Mutational analysis of a minibinder against stonustoxin subunit beta-like

A strand-borne tryptophan, met by three binder side chains at once, marked the binding site on stonustoxin subunit beta-like from Otophysi. All structures and binding effects described here were computed rather than measured, and may be mistaken.

Target sequence: MVTDEGCVFLSSALISNPSHLRELDLSYNHPGDSGVKLLNQKLQDPTYKLQILNLDHGGHFRITPGLRKYACDITLDPNTVHTQLIVSEGNRKITYVKEHQPYPDHSERFERFEQILCRESLTGRCYWEAEWSGSGHVAVAYKGINRKGGIDCWFGLNEKSWNLYCCDTIYTVWHNNKSTDIPRSSSSNRVGVYLDWSAGTLSFYSISDTHTLTTLHTFNTTFTEPLYAGFKVYPDSSVFLCQI

Starting binder sequence: MSKEALQLIEFIEFVLKHLIKNFENSSRARFLYEIIKELYRRNDADFEDLLAILRLIIEILEDNGEEELVEIVKKIMENPDKFEEFKKFFKKLK

Structure prediction before any mutation:
Amino acid sequence: MVTDEGCVFLSSALISNPSHLRELDLSYNHPGDSGVKLLNQKLQDPTYKLQILNLDHGGHFRITPGLRKYACDITLDPNTVHTQLIVSEGNRKITYVKEHQPYPDHSERFERFEQILCRESLTGRCYWEAEWSGSGHVAVAYKGINRKGGIDCWFGLNEKSWNLYCCDTIYTVWHNNKSTDIPRSSSSNRVGVYLDWSAGTLSFYSISDTHTLTTLHTFNTTFTEPLYAGFKVYPDSSVFLCQI
Amino acid sequence: MSKEALQLIEFIEFVLKHLIKNFENSSRARFLYEIIKELYRRNDADFEDLLAILRLIIEILEDNGEEELVEIVKKIMENPDKFEEFKKFFKKLK
């Protein structure tokens, strides 16, 4: 099969000259799943300069391997978690539960909706990935977001948070009660988030089973405070903060 | 929840279902529908929450050219106790 054997050949060629190739366009080829995984593994290797891998003919899908070099080591903060969420997997997974958990009182705990923030403040360039089951939200927020009160505690429905709603094949972004319809993209249960704090850029991506990133939306604004990653899940749903 | 809040949730659900059924890429309406389902399940919606959601719905209706529904939503927000009078009007729009 040309696609899988061709990917092995291209991987060998990349090894021989890793410092020059920045973009590889395979959009007129049909690499198999094994071949795509091999090329993606080489894209994740920091010794390679390859940043863009186009695998879809007629689509403008680009793998941007450089984003993973900005990976942030972030963890969920149990002091912020709503009592109907369980934090597990070393502070990397939240799962909805019907019964309220006996967590200690904390001034930073979300009291109204089933939301959580991460512990680490985000300054500079940061990238992280999340994987969900059911439906949920992947968000970025200022620490001062309202934890109790009205609907303005909900990620995206206030001026202090930016939100991606995720449900099967449907995505929408929200900030300050404004939203943008997102054109339909490939099905995925995994998203990537890229923040460039000083540039005022926040981007959301869907990540395919073959590890292709598709830009869902980019916010351009001015950030004035440190930001934190955030998540929300619904009943029968969970979110996992991926290690990359 | 009060009777008036439950009636307003019913109205909001009707409008959101209309948007989801009749317009492609109704992602905003689907998101707001998740919120309404959660408020109903939790039995903790108050009027200010529902009015905030209605203001968001007006924006979606305007973007889709639903000017008649926009005016109905505005009238209901001003007089929520008259919902049953406006409900008959909605059945004509289906």
């Amino acid at each position: 099969m040309v696609t899988d054997e061709g990917c092995v050949f291209l991987s060998s060629a990349l090894i021989s000259n890793p410092s020059h190739l920045r973009e590889l366009d395979l959009s007129y080829n049909h690499p198999g799943d094994s071949g795509v995984k091999l090329l993606n593994q080489k894209l994740q290797d920091p010794t390679y300069k390859l940043q863009i891998l186009n695998l879809d003919h007629g689509g403008h899908f680009r793998i941007t391997p450089g984003l993973r070099k900005y990976a942030c080591d972030i963890t969920l903060d149990p002091n912020t978690v709503h009592t109907q969420l369980i934090v597990s997997e070393g502070n990397r997974k939240i799962t909805y539960v019907k019964e309220h958990q006996p967590y200690p009182d904390h001034s930073e705990r979300f009291e109204r909706f089933e939301q959580i923030l991460c512990r680490e403040s985000l300054t500079g360039r940061c990238y992280w990935e999340a994987e969900w089951s059911g439906s949920g939200h992947v968000a970025v927020a200022y620490k001062g977001i309202n934890r109790k009160g009205g609907i303005d505690c909900w990620f995206g429905l206030n001026e202090k948070s930016w939100n991606l709603y995720c449900c099967d094949t449907i995505y929408t972004v929200w900030h300050n009660n404004k939203s943008t319809d997102i054109p339909r993209s490939s099905s995925s249960n995994r998203v990537g988030v890229y923040l460039d704090w000083s540039a005022g850029t926040l981007s959301f991506y869907s990540i395919s089973d073959t590890h292709t990133l598709t830009t869902l939306h980019t916010f351009n604004t001015t950030f004035t405070e440190p930001l934190y990653a955030g998540f929300k899940v619904y009943p029968d749903s969970s979110v996992f903060l991926c290690q990359i | 929840m009060s009777k008036e809040a439950l009636q307003l949730i019913e109205f909001i659900e009707f409008v959101l279902k209309h948007l989801i059924k009749n317009f492609e890429n109704s992602s905003r309406a689907r998101f707001l529908y998740e919120i309404i389902k959660e408020l109903y399940r939790r039995n903790d919606a108050d009027f200010e929450d529902l009015l905030a959601i209605l203001r968001l719905i007006i924006e979606i209706l305007e973007d889709n050219g639903e000017e008649e529904l926009v005016e109905i939503v505005k009238k209901i927000m001003e007089n929520p106790d008259k919902f049953e009078e406006f409900k008959k009007f909605f059945k004509k729009l289906k």

That tryptophan, Trp174, belonged to an aromatic surface with target Trp154 and Tyr165, which the 94-residue binder approached with helices 2 and 3. Each round mutated the working design, meaning the best binder so far, and a mutation was carried forward only where stated.

1. Binder Ser27, which hydrogen-bonded to target Asp181 from helix 2, was mutated to Tyr. The prediction was that this greatly weakened binding. No reliable pose emerged, so crowding by the large ring was only a possible explanation.

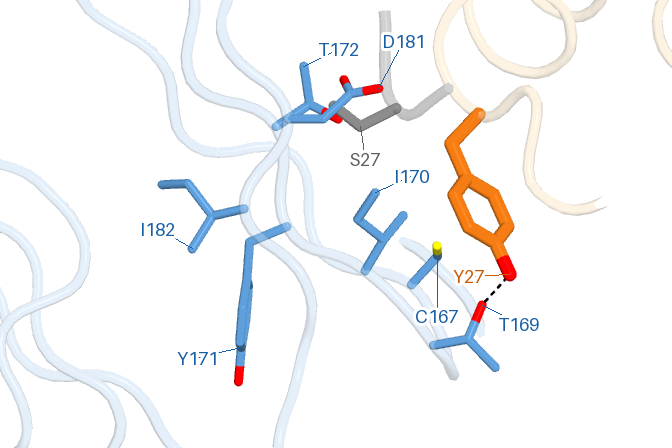
Ser27 to Tyr near target Tyr171 and Asp181, with the old side chain gray, the new one orange and target residues blue. Dashes in these pictures mark polar contacts in a single prediction; the discussion ignores those that don't recur across predictions.

2. Binder Glu38, in helix 2, lay against target Trp154 and near the like-charged Glu114. The Glu38 to Leu variant was predicted to engage the target less strongly than the working design did. Leucine still touched Trp154, but binder Arg28 lost its salt bridge to target Asp181. Removing the apparent repulsion may have unsettled contacts elsewhere.

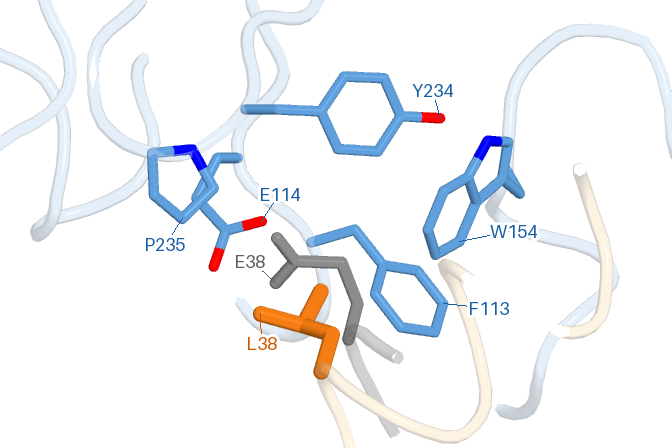
Glu38 to Leu, with target Glu114 and Trp154.

3. Binder Glu34, in helix 2, hydrogen-bonded to target Tyr165 and rested against both it and Tyr234. For Glu34 to Asp, the computed verdict was stabilizing for binding, and the mutation was kept. The contacts were unchanged, although the shorter acid may have made them with less flexibility to lose.

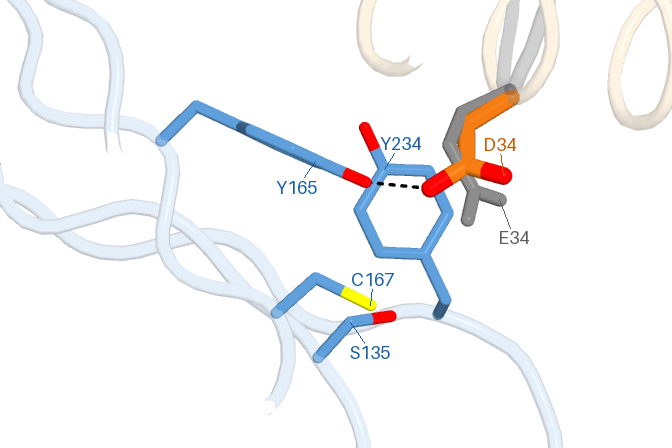
Glu34 to Asp, with target Tyr165 and Tyr234.

4. Binder Ile35, which leaned on target Trp154 from helix 2, was mutated to Gln. Predicted binding deteriorated sharply. Glutamine retained that contact and hydrogen-bonded to target Lys232 and Tyr234, but binder Phe31, Leu32 and Glu38 each lost a tryptophan contact. The new polar bonds apparently could not repay the lost packing.

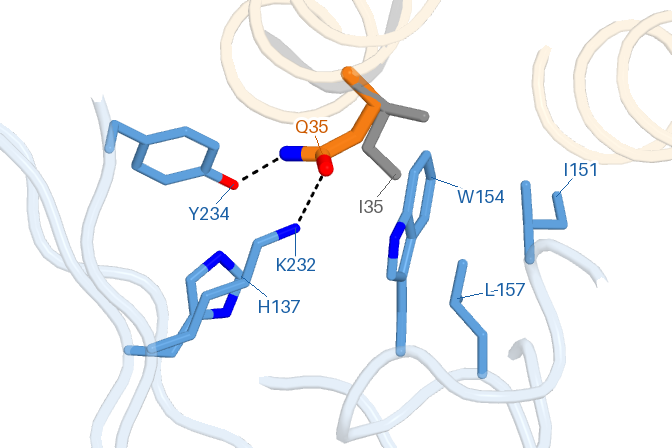
Ile35 to Gln, with target Trp154, Lys232 and Tyr234.

5. Binder Ser27, now hydrogen-bonded to target Asp181 and the backbone of Tyr171 and Ile182, was mutated to Glu. The expected effect was much weaker binding. As with tyrosine, the binder could not be placed confidently. The site probably needed a small residue, and Asp181 may also have repelled the acid.

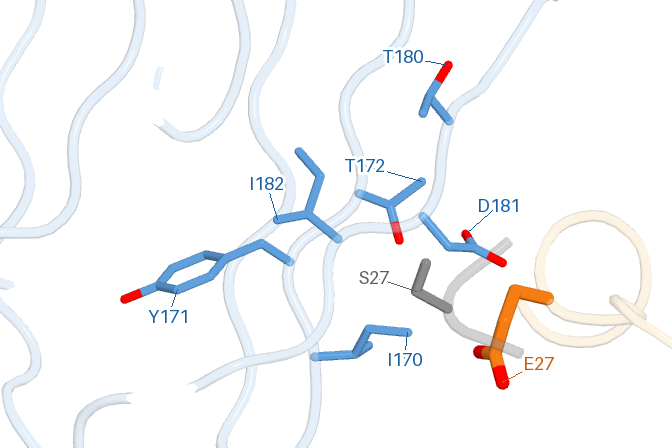
Ser27 to Glu, with target Tyr171, Asp181 and Ile182.

6. Binder Arg28, in helix 2, lay along target Trp174, Ser179 and Thr180, holding Asp181 by a salt bridge and a backbone hydrogen bond. The Arg28 to Pro variant was modelled as engaging less strongly than the working design. Proline only grazed Ser179, and binder Ser27, Phe31 and Leu32 each lost a contact, suggesting that this stretch of helix had loosened in this design.

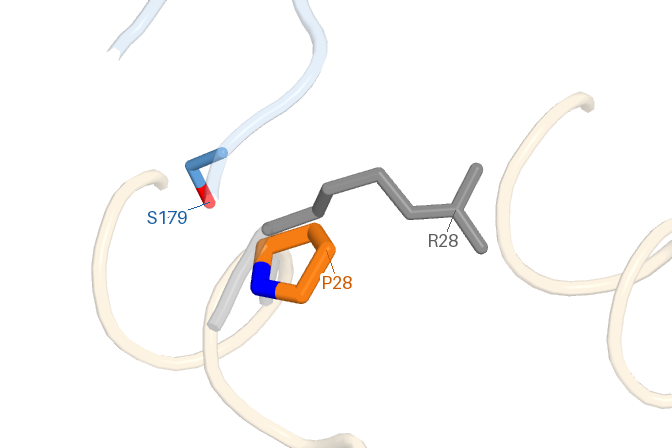
Arg28 to Pro near target Ser179, with the old binder laid onto the new pose.

7. Binder Asp34, which bonded to target Tyr165 and touched Tyr234, was mutated to Thr. The computed verdict was roughly neutral for binding. Threonine made no lasting contact, and the pose shifted, bringing binder Ile35 to target Leu157 and binder Ala52 to target Ile151. These gains perhaps offset losses that included hydrogen bonds from binder Ser27.

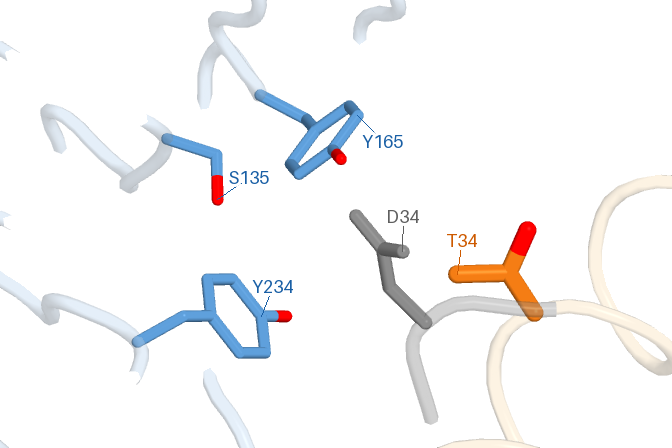
Asp34 to Thr, with target Tyr165 and Tyr234.

8. Binder Asp44, in the loop between helices 2 and 3, formed a salt bridge with target Arg112. After Asp44 to Val, modelled binding deteriorated greatly. Valine offered Arg112 only a backbone hydrogen bond, probably a poor substitute for the charge pair.

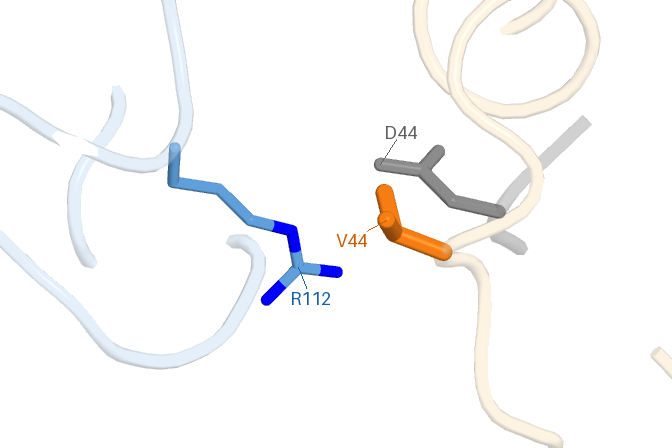
Asp44 to Val, with target Arg112.

9. Binder Arg30, which rested on target Tyr165 and Ile170 from helix 2, was mutated to Leu. The prediction was that this left binding about unchanged. Leucine kept both contacts and added target Cys167, suggesting that arginine had contributed through its hydrocarbon stem more than its charge.

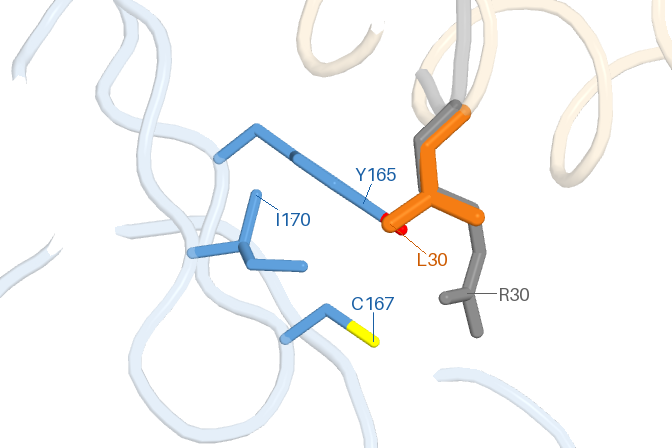
Arg30 to Leu, with target Tyr165, Cys167 and Ile170.

10. Binder Asp49, in helix 3, formed a salt bridge with target Arg112, touched Ile151 and hydrogen-bonded to its backbone. The Asp49 to Leu variant was predicted to engage far less strongly than the working design. No dependable pose was found, but leucine's side chain can form neither polar bond, which plausibly explained the loss.

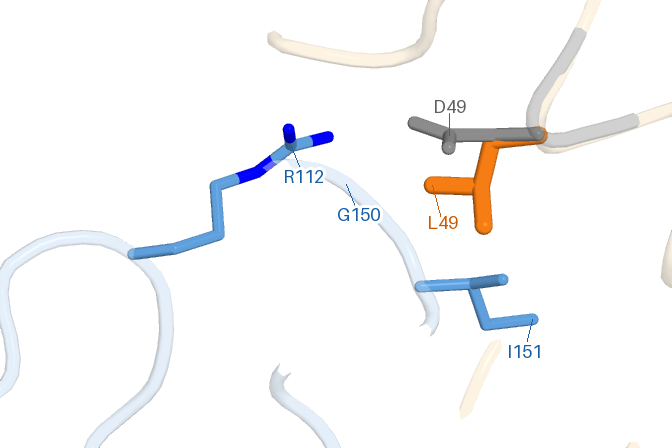
Asp49 to Leu, with target Arg112 and Ile151.

11. Binder Glu38, now against target Trp154 and Tyr234 and still near Glu114, was mutated to Met. The computed verdict was strongly destabilizing for binding. Methionine met target Phe113 instead, the pose moved, and binder Ser27 and Arg28 lost hydrogen bonds. As with leucine, a nonpolar residue here seemed to disturb the distant end of the helix.

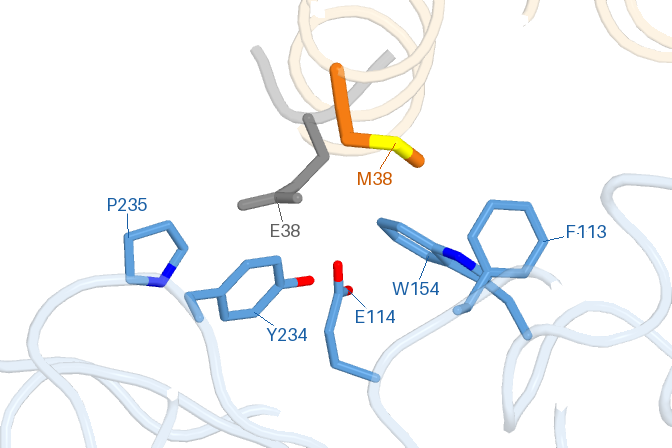
Glu38 to Met, with target Phe113, Glu114 and Trp154.

12. Binder Ala52, which scarcely reached target Ile151 from helix 3, was mutated to His. Predicted binding improved, and His52 joined Asp34 in the working design. The ring settled against target Ile151, Asp152 and Asn177 and hydrogen-bonded to Asn177, apparently filling unused space with suitably polar chemistry.

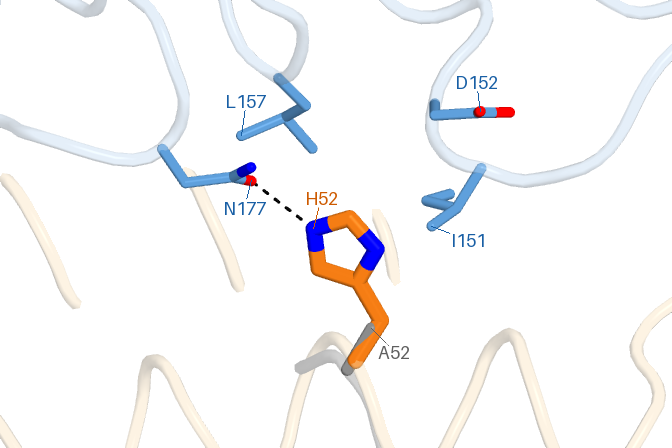
Ala52 to His, with target Ile151, Asp152 and Asn177.

13. Binder Arg28, still against target Trp174 and Ser179 and bonded to Asp181, was again mutated to Pro. The expectation was essentially unchanged binding. Proline lost the polar bonds but sat against Ser179 and Asp181, while binder Phe31 reached target Leu157. Binder His52, the only sequence difference from round 6, may have steadied the pose.

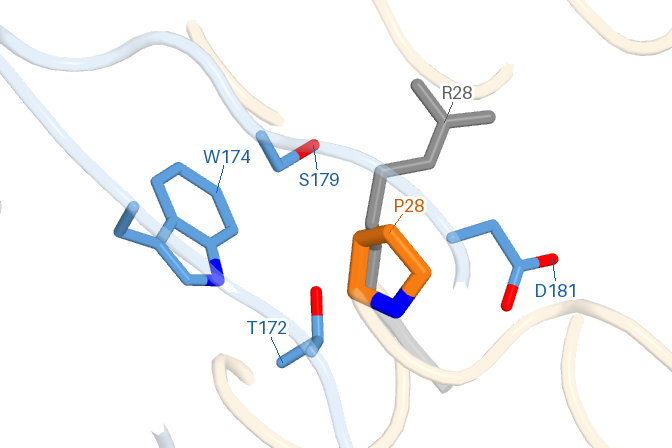
Arg28 to Pro, with target Trp174, Ser179 and Asp181.

14. Binder Asp49 still linked target Arg112 and the Ile151 backbone. The Asp49 to Thr variant was computed to engage less strongly than the working design. Threonine touched Ile151 but made neither polar bond, and binder Ile35 and Leu39 lost contact with that residue. Together with the leucine result, this pointed to a need for the carboxylate.

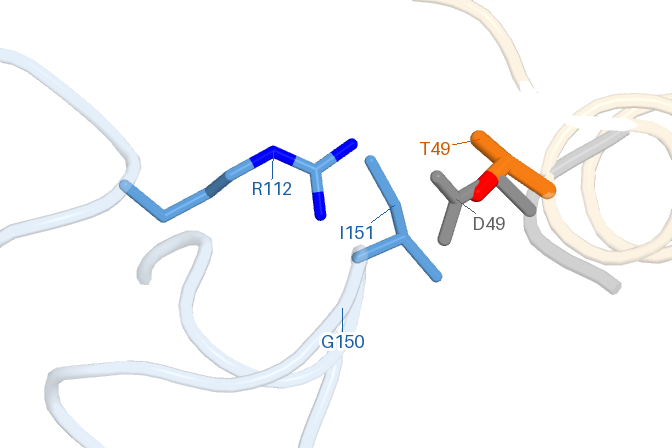
Asp49 to Thr, with target Arg112 and Ile151.

15. Binder Leu56, lying against target Trp174 and Asn177 from helix 3, was mutated to Val. The predicted verdict was strongly destabilizing for binding. Valine kept both partners, although binder Asp34 parted from target Tyr234 and binder Arg41 from target Pro235. The local contacts did not explain so large an effect; valine's shorter reach or lower helix propensity may have contributed.

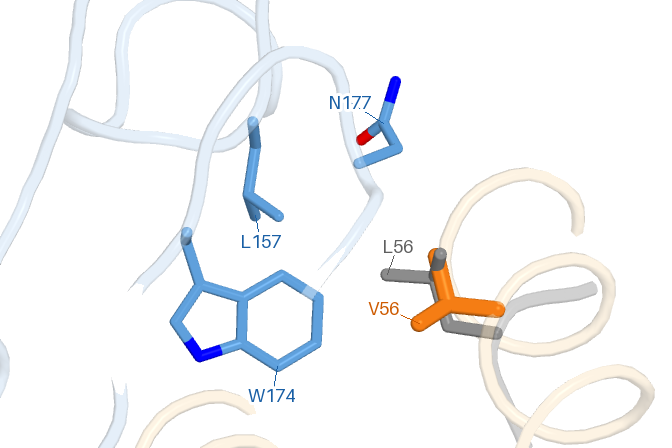
Leu56 to Val, with target Trp174 and Asn177.

16. Binder Glu38, touching target Trp154 and Tyr234 near Glu114, was mutated to Asp. Modelled binding improved, and the mutation was kept. Aspartate stayed against Trp154 and close to Glu114, while binder Leu39 lost target Phe113, so the contacts did not explain the gain. Given the leucine and methionine results, a compact polar residue perhaps seated the helix best.

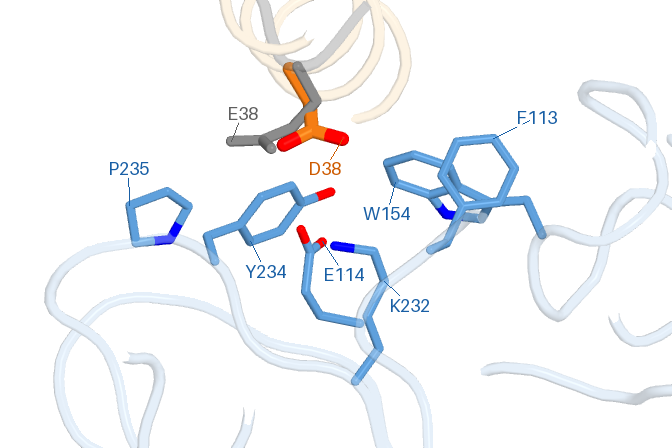
Glu38 to Asp, with target Glu114, Trp154 and Tyr234.

17. Binder Arg30, still resting on target Tyr165 and Ile170, was mutated to Met. The prediction was that binding stayed much the same. Methionine touched only Ile170, which, with the leucine result, suggested a tolerant position.

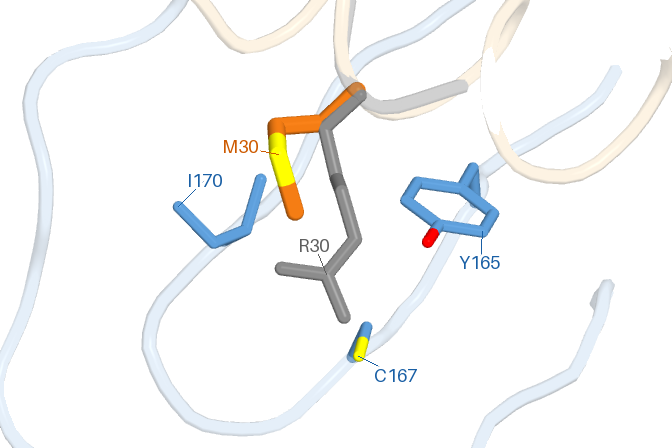
Arg30 to Met, with target Tyr165 and Ile170.

18. Binder Phe89, in helix 5, had no persistent contact with the target. The Phe89 to Val variant was predicted to engage about as strongly as the working design. Valine made no lasting contact either, consistent with a position outside the interface.

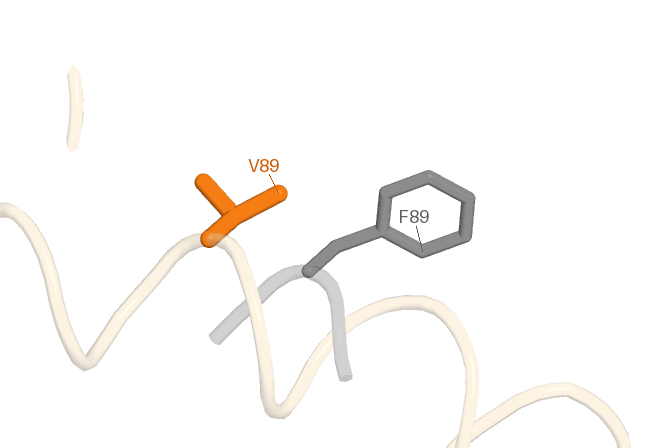
Phe89 to Val, with no target residue near enough to be drawn.

The best design carried Glu34 to Asp, Glu38 to Asp and Ala52 to His, and was predicted to bind far better than the start, through a confidently modelled interface.

Final binder sequence: MSKEALQLIEFIEFVLKHLIKNFENSSRARFLYDIIKDLYRRNDADFEDLLHILRLIIEILEDNGEEELVEIVKKIMENPDKFEEFKKFFKKLK

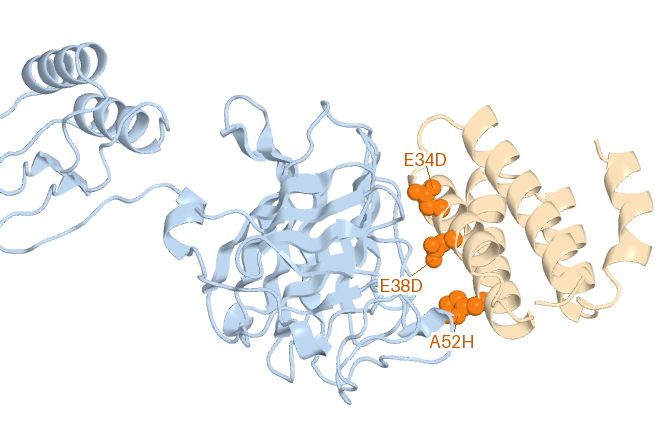
The final complex, with the target pale blue, the binder pale orange and the side chains that differ from the start as orange spheres.

The predictions favored a nonpolar center, with binder Phe31, Leu32, Ile35 and Leu56 covering target Trp154 and Trp174. Glutamine at 35 and valine at 56 were costly, while positions 31 and 32 went untested. Around this center they favored a small serine at binder position 27 beside target Asp181, acids at 44 and 49 facing target Arg112, and a histidine at 52 reaching target Asn177. Aspartate was preferred to glutamate at 34 and 38, although threonine did about as well at 34. Binder Arg41 and Arg42 paired with target Glu114, and binder Glu59 with target Lys178, but none of these was varied.

Binder position 30 accepted leucine or methionine, whereas proline at 28 was tolerated only once His52 was present. The predictions argued against large side chains at 27, loss of the acid at 44 or 49, and nonpolar replacements at 38, even though an acid there sat near a like charge.